Engineer: The target is the phage integrase SAM-like domain-containing protein from Staphylococcus epidermidis.

Target sequence: MLLKNESSLASWIDKYLEVYRKDKISNSTYQNELFIKNRILRYFGKVLIKDITPIMYQQFLNWLKEENYARSTANQSRLLLNNVLKKAYMQGAIETNLSTDCMLPYYKPQKNTMVRSK

Starting minibinder: SNLDKVQRALALLEEKGIDFGASIVRQPDAPGGFAKLDYLELKLVPGVDDAIREIAEMGFPLEITYEEENPESVYVWADTLLTIEQAEELISQ

The predicted pose of the binder on its target:
Amino acid sequence: MLLKNESSLASWIDKYLEVYRKDKISNSTYQNELFIKNRILRYFGKVLIKDITPIMYQQFLNWLKEENYARSTANQSRLLLNNVLKKAYMQGAIETNLSTDCMLPYYKPQKNTMVRSK
Amino acid sequence: SNLDKVQRALALLEEKGIDFGASIVRQPDAPGGFAKLDYLELKLVPGVDDAIREIAEMGFPLEITYEEENPESVYVWADTLLTIEQAEELISQ
């Protein structure tokens, strides 16, 4: 019987960050990726990686917009999760490469803090 | 650094005479946190396509959109992480 935590999305993200990121990027970038992990897990919780479907992934991307994240923040969440899911697919933990075909929803450009041409 | 990369892109746009706006946002779930360059709003003038290509070559993961309500501009989603200090330096310029 497989242990839940060893098959969970959370454990796969932790392994990805430890193996591929921690010693390869700056500490500040690594801390940002820990925030991204927490954001992903706020939505997915204790889900097993094999139970994630393309529809669930698209719903996550839509949820990021509903939570008022900027497009760039949502996209960074998508990129981290794509890398984790790709590794899981290549190692045979999931049968579908979920990192393809999901799209960020439409974001209207917002006039936040703007740096303008002179 | 990402600050240098953003400054080079903005300097290129100034050199080419392309009016722009660069949208800077804070990341809301990071205490003390980070900011991002979200997008560049570029005036649709001759040479803007070449400028976008040159900016992409600097290593920006660019996506391009248009808004019907602002047909004079193109939106280039740059998605570039900055520290708060780097963002403040850009804003103060």
């Amino acid at each position: 019987m497989l242990l839940k935590n060893e098959s969970s999305l959370a454990s796969w993200i932790d392994k990805y960050l430890e193996v591929y990121r921690k010693d390869k990027i700056s500490n500040s970038t690594y801390q940002n990726e820990l925030f991204i992990k927490n954001r992903i897990l706020r939505y997915f919780g204790k889900v097993l990686i094999k139970d994630i479907t393309p529809i669930m992934y698209q719903q996550f991307l839509n949820w990021l917009k509903e939570e008022n994240y900027a497009r760039s923040t949502a996209n960074q969440s998508r990129l981290l999760l794509n890398n984790v899911l790709k590794k899981a697919y290549m190692q045979g933990a999931i049968e579908t490469n979920l990192s393809t075909d999901c799209m960020l929803p439409y974001y209207k450009p917002q006039k936040n803090t703007m740096v303008r041409s002179k | 650094s990402n600050l240098d990369k953003v400054q080079r892109a903005l300097a290129l746009l100034e050199e080419k005479g392309i009016d722009f706006g660069a949208s800077i946002v804070r990341q809301p779930d990071a205490p003390g946190g980070f900011a991002k360059l979200d997008y560049l709003e570029l005036k649709l003038v001759p040479g803007v396509d070449d400028a976008i290509r040159e900016i992409a070559e600097m290593g920006f993961p660019l996506e391009i959109t248009y808004e019907e309500e602002n047909p004079e501009s193109v939106y280039v989603w740059a998605d570039t992480l900055l520290t708060i200090e780097q963002a403040e330096e850009l804003i103060s310029q």

Analyst: All structures here are computed, so every effect on binding is a prediction rather than a measurement.

Engineer: What does Glu69Asp do to the binder?

Analyst: Predicted binding is essentially unchanged, so the starting design remains the baseline. The shorter acid keeps this loop's salt bridge to target Lys108, and binder Glu67 now pairs with that lysine too. Either side-chain length seems acceptable here.

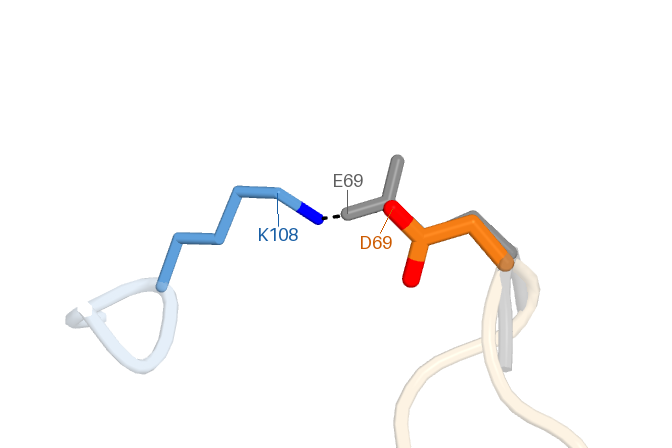
Glu69Asp beside target Lys108, with the old side chain gray, the new one orange and target residues blue. The close-ups each come from a single predicted structure, whose polar contacts are dashed; the description keeps to bonds found in a majority of the models.

Engineer: What about Phe34Tyr + Glu41Trp + Ile91Gly?

Analyst: That variant is expected to be a weaker binder and is dropped. In the baseline's second strand, Phe34 rests against target Ser28, Asn32 and Phe35, and Glu41 pairs with target Arg116. Ile91, in the last helix, touches target Thr113. Losing a charge pair and a nonpolar side chain could hurt, but the variant cannot be placed reliably on the target, and no single substitution can be blamed.

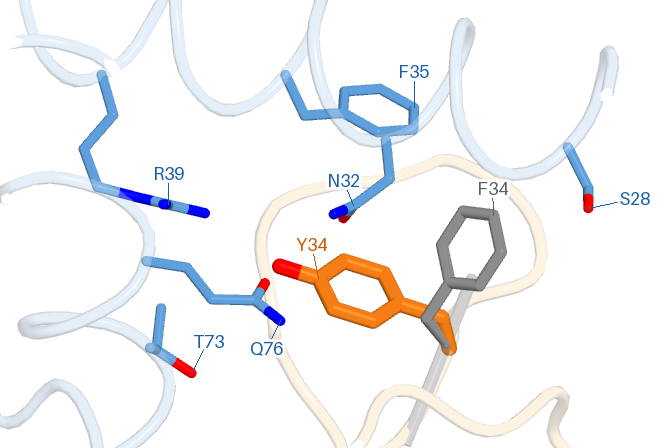
Phe34Tyr, with the variant overlaid on the baseline pose, near target Ser28, Asn32 and Phe35.

Engineer: How does Glu41Asp + Glu63Arg + Asp79Gln fare?

Analyst: The modelled interaction gets weaker, so the baseline stays. These strand positions all start as acids: binder Glu41 pairs with target Arg116, Glu63 with target Arg71, and Asp79 hydrogen-bonds to target Asn75. An arginine facing Arg71 might be repelled, though the variant's pose is too uncertain to show that, and the effects cannot be separated.

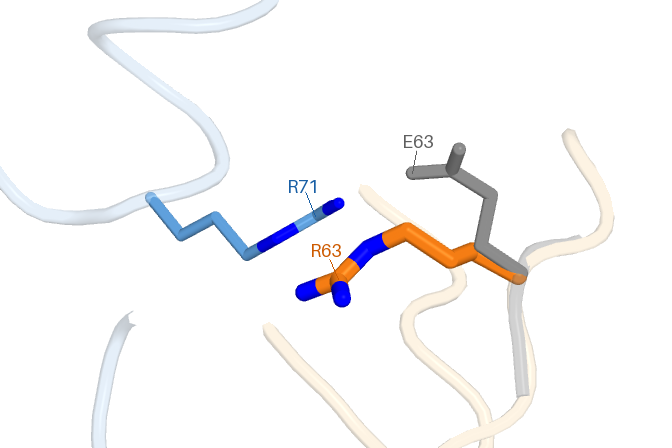
Glu63Arg, with the variant overlaid on the baseline pose, beside target Arg71.

Engineer: And Lys36Arg + Asp38Ile + Leu90Glu?

Analyst: It is predicted to impair binding greatly and is discarded. On the binder's second strand, Lys36 lies against target Ser72, Thr73 and Gln76, while Asp38 hydrogen-bonds to Ser72's side chain and backbone. Binder Leu90, in the last helix, only grazes target Val115. Isoleucine's side chain cannot replace the aspartate's bonds, which is one possible cause, but no dependable pose emerges.

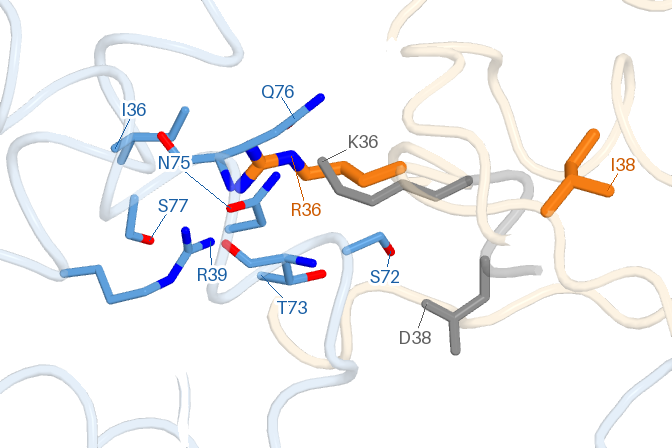
Lys36Arg and Asp38Ile, with the variant overlaid on the baseline pose, near target Arg39, Ser72, Thr73 and Gln76.

Engineer: What happens with Val25Leu?

Analyst: The modelled interaction weakens, and valine stays. In the binder's first strand, it touches target Ala70 and Asn112, whereas leucine keeps only Asn112. The following loop also loses contacts, including binder Asp29's salt bridge to target Arg39. The longer side chain may push that loop out of position.

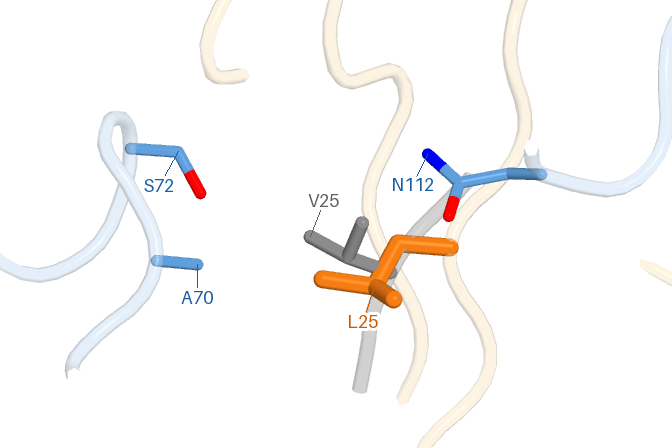
Val25Leu among target Ala70, Ser72 and Asn112.

Engineer: How about Leu10Met, in the first helix?

Analyst: It is expected to be a weaker binder, so leucine is retained. Methionine settles against target Val115, which leucine hardly reaches, but binder Phe20 loses contact with target Arg116. The new contact may come at the cost of disturbing a more useful one.

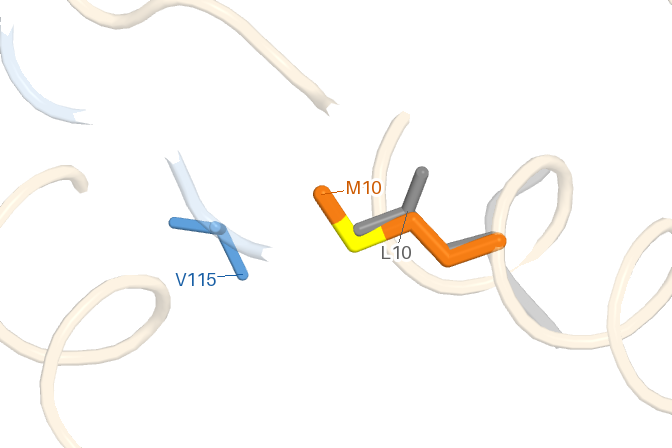
Leu10Met beside target Val115.

Engineer: What does Lys36Leu do?

Analyst: It is predicted to improve binding and becomes the baseline. Leucine gives up lysine's hydrogen bond to target Gln76 but still covers that residue, Ser72 and Thr73. Binder Gln27 also gains a hydrogen bond to target Thr73. A neutral side chain plausibly suits this helical surface better, since it avoids confining a positive charge near the target's arginines.

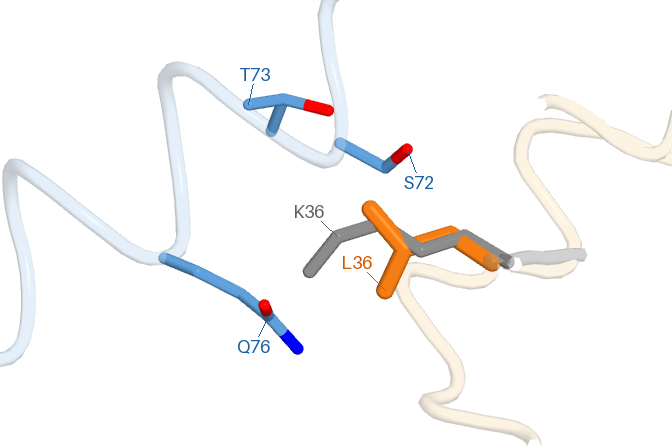
Lys36Leu against target Ser72, Thr73 and Gln76.

Engineer: What comes of Ile24Ser + Gln27Met + Leu81Glu?

Analyst: The modelled interaction gets much weaker, and none is kept. Binder position 24 loses its backbone hydrogen bond to target Thr113, perhaps because serine favors a strand less than isoleucine does. Methionine in the loop cannot reproduce Gln27's hydrogen bonds to target Asn32, Thr73 and Gln76. Glu81, in the fifth strand, loses leucine's contact with target Asn32. Any of these could contribute.

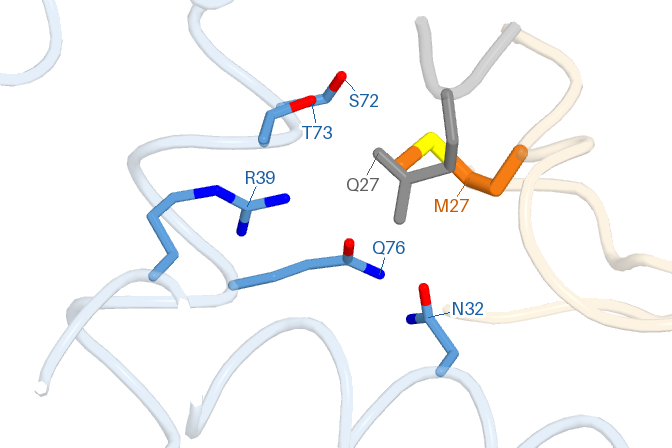
Gln27Met near target Asn32, Arg39, Thr73 and Gln76.

Engineer: And Leu81Phe?

Analyst: Predicted binding stays about level, so the baseline keeps leucine. The ring preserves the contact with target Asn32 and extends to target Thr29. There appears to be room for a larger nonpolar residue, without a clear reward for filling it.

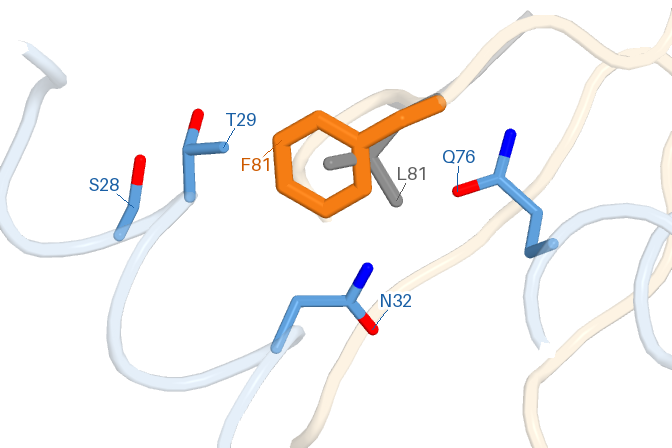
Leu81Phe near target Ser28, Thr29, Asn32 and Gln76.

Engineer: What is the effect of Pro28Lys?

Analyst: This variant is expected to be a stronger binder and takes over as the baseline. Like proline, lysine rests against target Tyr69, but it also hydrogen-bonds to the backbone of target Glu67. That bond, or a freer binder loop, may outweigh the lost contacts of binder Gln27 with target Thr73 and binder Leu36 with target Gln76.

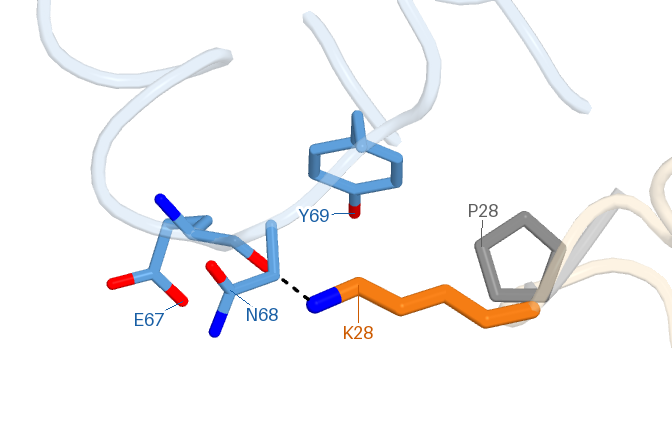
Pro28Lys beside target Glu67, Asn68 and Tyr69.

Engineer: What about Phe20Tyr + Gln27Glu + Leu36Tyr?

Analyst: The modelled interaction gets stronger, and all three are carried forward. Binder Tyr20, in the first strand, keeps phenylalanine's contacts with target Arg116 and Ser117. Glu27 trades a hydrogen bond to target Asn32 for a salt bridge to target Arg39 and a hydrogen bond to target Thr73. Tyr36 covers target Ser72, Thr73 and Gln76 and picks up the bond to Asn32. Binder Asp79 also gains a salt bridge to target Arg71 and hydrogen bonds to Ser72 and Gln76. This variant alone cannot apportion the credit.

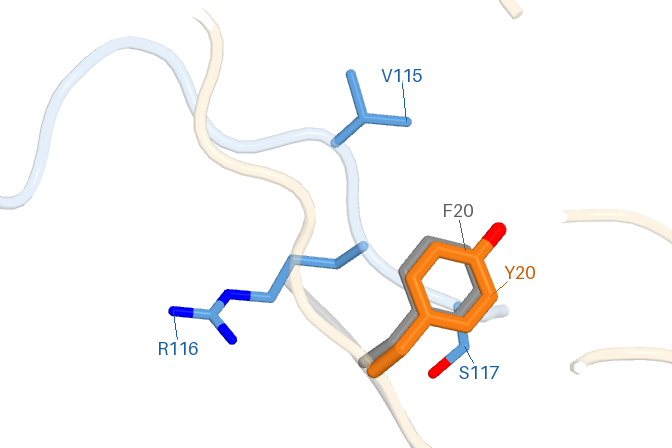
Phe20Tyr beside target Val115, Arg116 and Ser117.

Engineer: What happens with Glu27Gln?

Analyst: It is predicted to impair binding sharply, so glutamate stays. Glutamine hydrogen-bonds to target Asn32 and Arg39, but the salt bridge and the contact with target Thr73 disappear, as does binder Asp79's backbone bond to target Gln76. Because the two side chains are similar in size, the negative charge probably matters a great deal in this baseline.

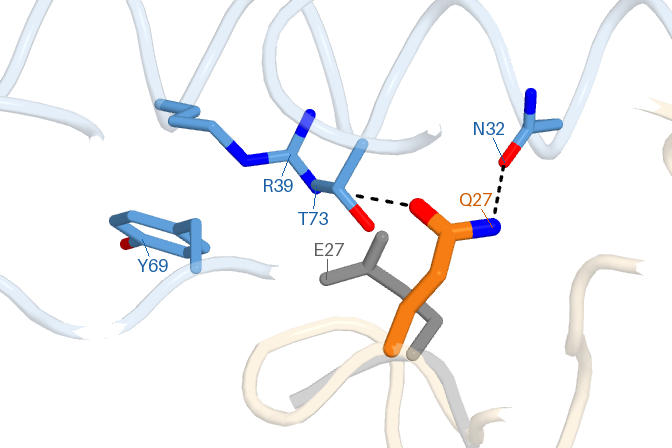
Glu27Gln among target Asn32, Arg39, Tyr69 and Thr73.

Engineer: How does Tyr20Leu fare?

Analyst: The modelled interaction gets weaker, and tyrosine is kept. Leucine preserves the backbone bonding to target Ser117 but no longer lies against target Arg116. Binder Ser23 also lets go of target Asn112 and Met114. A flat ring may support the arginine, and with it the target's terminal stretch, better than a branched side chain.

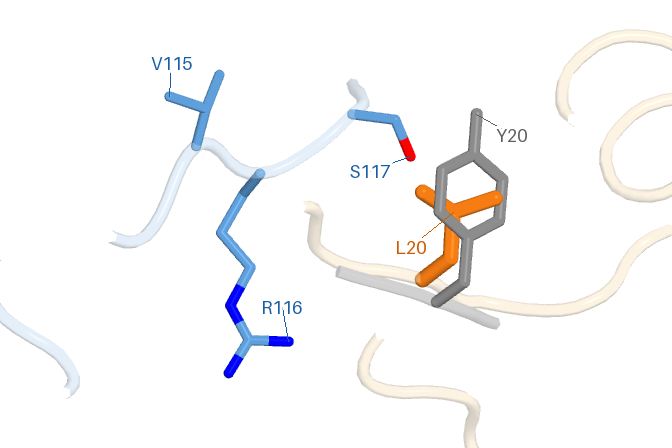
Tyr20Leu beside target Val115, Arg116 and Ser117.

Engineer: And Ala22Glu?

Analyst: It is expected to be a weaker binder, leaving the baseline as it is. Glutamate forms a salt bridge with target Arg116, but this first-strand position loses its backbone pairing with target Val115 and bonds to target Thr113 instead. Binder Tyr20 also loses its hydrogen bonds to target Ser117. The charge pair apparently fails to make up for the disrupted strand pairing.

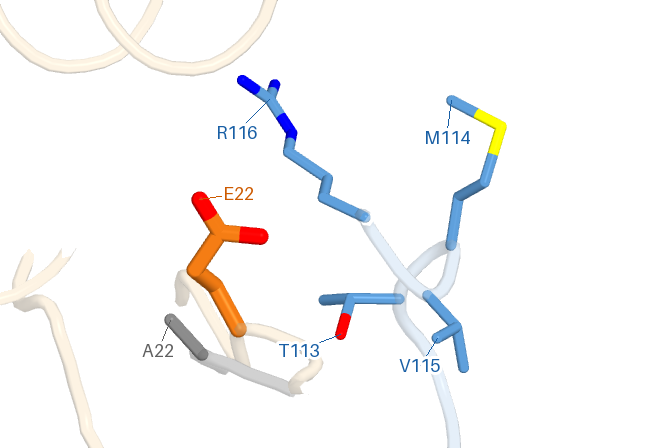
Ala22Glu along target Thr113, Met114, Val115 and Arg116.

Engineer: What does Tyr20Phe do?

Analyst: It makes no appreciable difference to predicted binding, so the baseline retains tyrosine. Phenylalanine makes the same contacts with target Arg116 and Ser117. The ring seems to matter more than the hydroxyl, suggesting that the earlier combined gain comes from binder position 27, with or without help from 36.

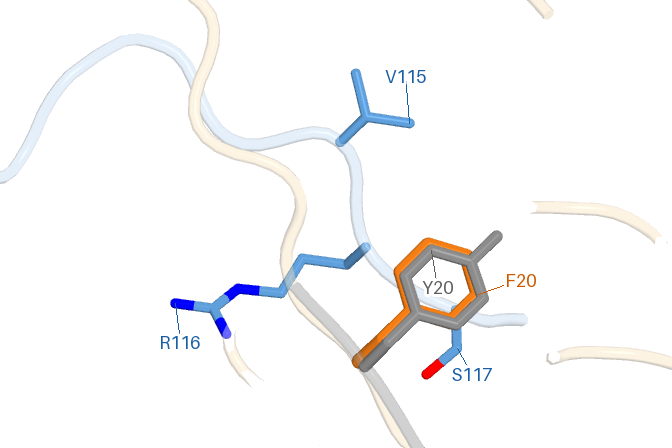
Tyr20Phe beside target Val115, Arg116 and Ser117.

Engineer: How about Asp79Asn?

Analyst: That is predicted to impair binding, and aspartate remains. In the binder's fifth strand, asparagine still hydrogen-bonds to target Ser72 and Gln76, but loses the salt bridge to target Arg71 and the hydrogen bond to target Asn75. As at binder position 27, an amide seems a poor replacement for an acid facing arginine.

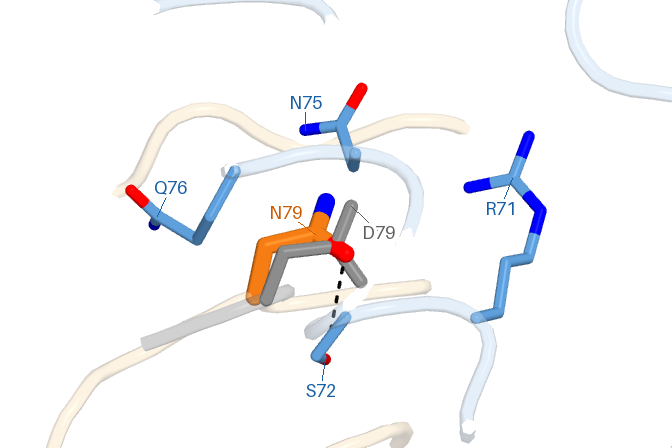
Asp79Asn among target Arg71, Ser72, Asn75 and Gln76.

Engineer: What comes of Tyr20Ala + Phe34Leu + Asp79Glu?

Analyst: This is expected to be a far weaker binder and is set aside. Binder Ala20 keeps its backbone bonds but loses the ring's contact with target Arg116 and Ser117. Leu34 still touches target Asn32 and Phe35, though no longer Ser28 or Gln31. Glu79 retains the salt bridge to target Arg71 but loses hydrogen bonds to target Ser72 and Gln76. Removing the rings may leave too little surface covered, although each substitution's share is unknown.

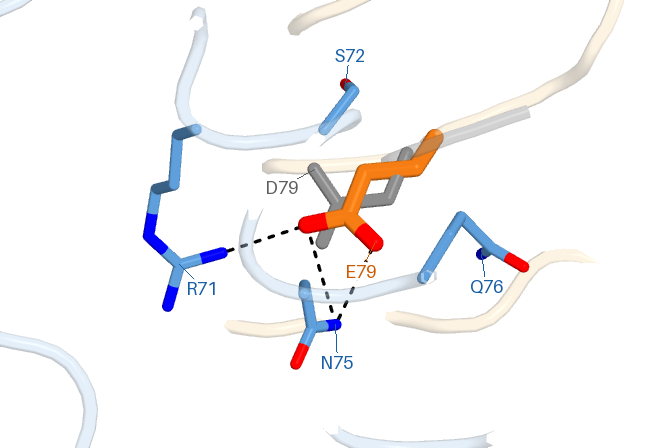
Asp79Glu among target Arg71, Ser72, Asn75 and Gln76.

Engineer: What happens with Ser23Leu?

Analyst: The modelled interaction gets much weaker, so serine stays. In the binder's first strand, it hydrogen-bonds to target Asn112 and touches target Met114. Leucine does neither and merely brushes target Gln110. Binder Tyr20 also loses its hydrogen bonds to target Ser117, suggesting that a bulky nonpolar group here displaces the target's terminal strand.

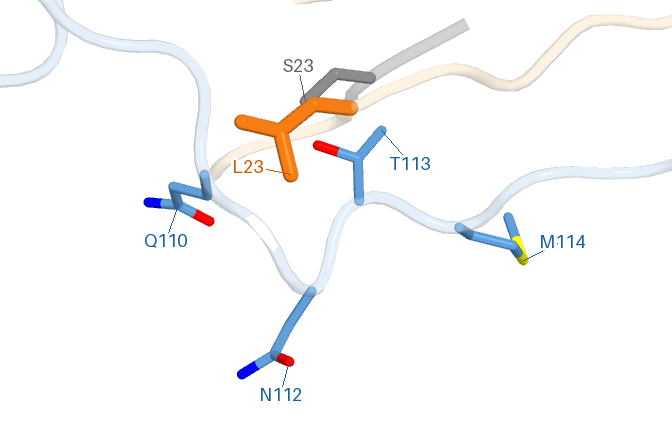
Ser23Leu near target Gln110, Asn112, Thr113 and Met114.

Engineer: And Ile18Gly + Asp19Tyr + Ile24Val?

Analyst: The combination is predicted to impair binding and is not adopted. In the loop before the binder's first strand, Gly18 loses isoleucine's faint contact with target Ser117, while Tyr19 rests against that serine and bonds to it through the backbone. Val24 preserves the pairing with target Thr113. However, binder Tyr20 loses its contact with target Arg116 and part of its bonding to Ser117. The loop may have rearranged, but no substitution is isolated.

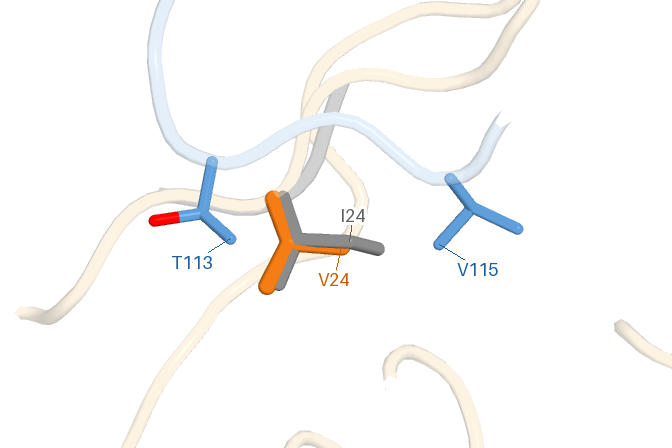
Ile24Val beside target Thr113 and Val115.

Engineer: Which design comes out best overall?

Analyst: The one carrying Phe20Tyr + Gln27Glu + Pro28Lys + Lys36Tyr. It is expected to be a much stronger binder than the starting design, and its interface is modelled with confidence.

Final sequence: SNLDKVQRALALLEEKGIDYGASIVREKDAPGGFAYLDYLELKLVPGVDDAIREIAEMGFPLEITYEEENPESVYVWADTLLTIEQAEELISQ

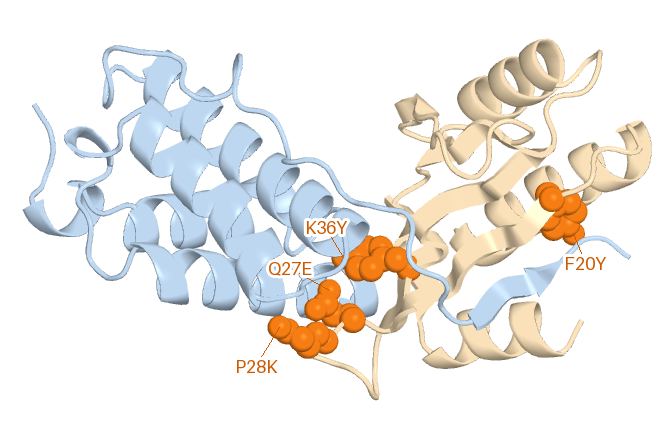
The whole final complex, with the target pale blue, the binder pale orange and side chains that differ from the start as orange spheres.

Engineer: What does this target want from a binder?

Analyst: The predictions favor an intact strand pairing, with binder positions 20, 22 and 24 bonding to the backbone of target Ser117, Val115 and Thr113. Along that strand, they prefer an aromatic ring at 20, alanine at 22, a small polar serine at 23 and a compact valine at 25.

They also favor acids facing the target's arginines, most clearly binder Glu27 at target Arg39 and binder Asp79 at target Arg71. Binder position 36 does better with a neutral residue, leucine or, in combination, tyrosine, while lysine suits position 28, where it reaches the target backbone. Binder Phe34, Asp38, Glu41 and Glu63 hold their contacts in the final model, but their individual importance is unresolved. Positions 69 and 81 tolerate the conservative substitutions tried.

The changes to avoid, on these predictions, are neutralizing the acids at 27 and 79, removing the ring at 20, and enlarging 22, 23 or 25. A new contact, even a salt bridge, can be a poor trade if it disturbs the strand pairing.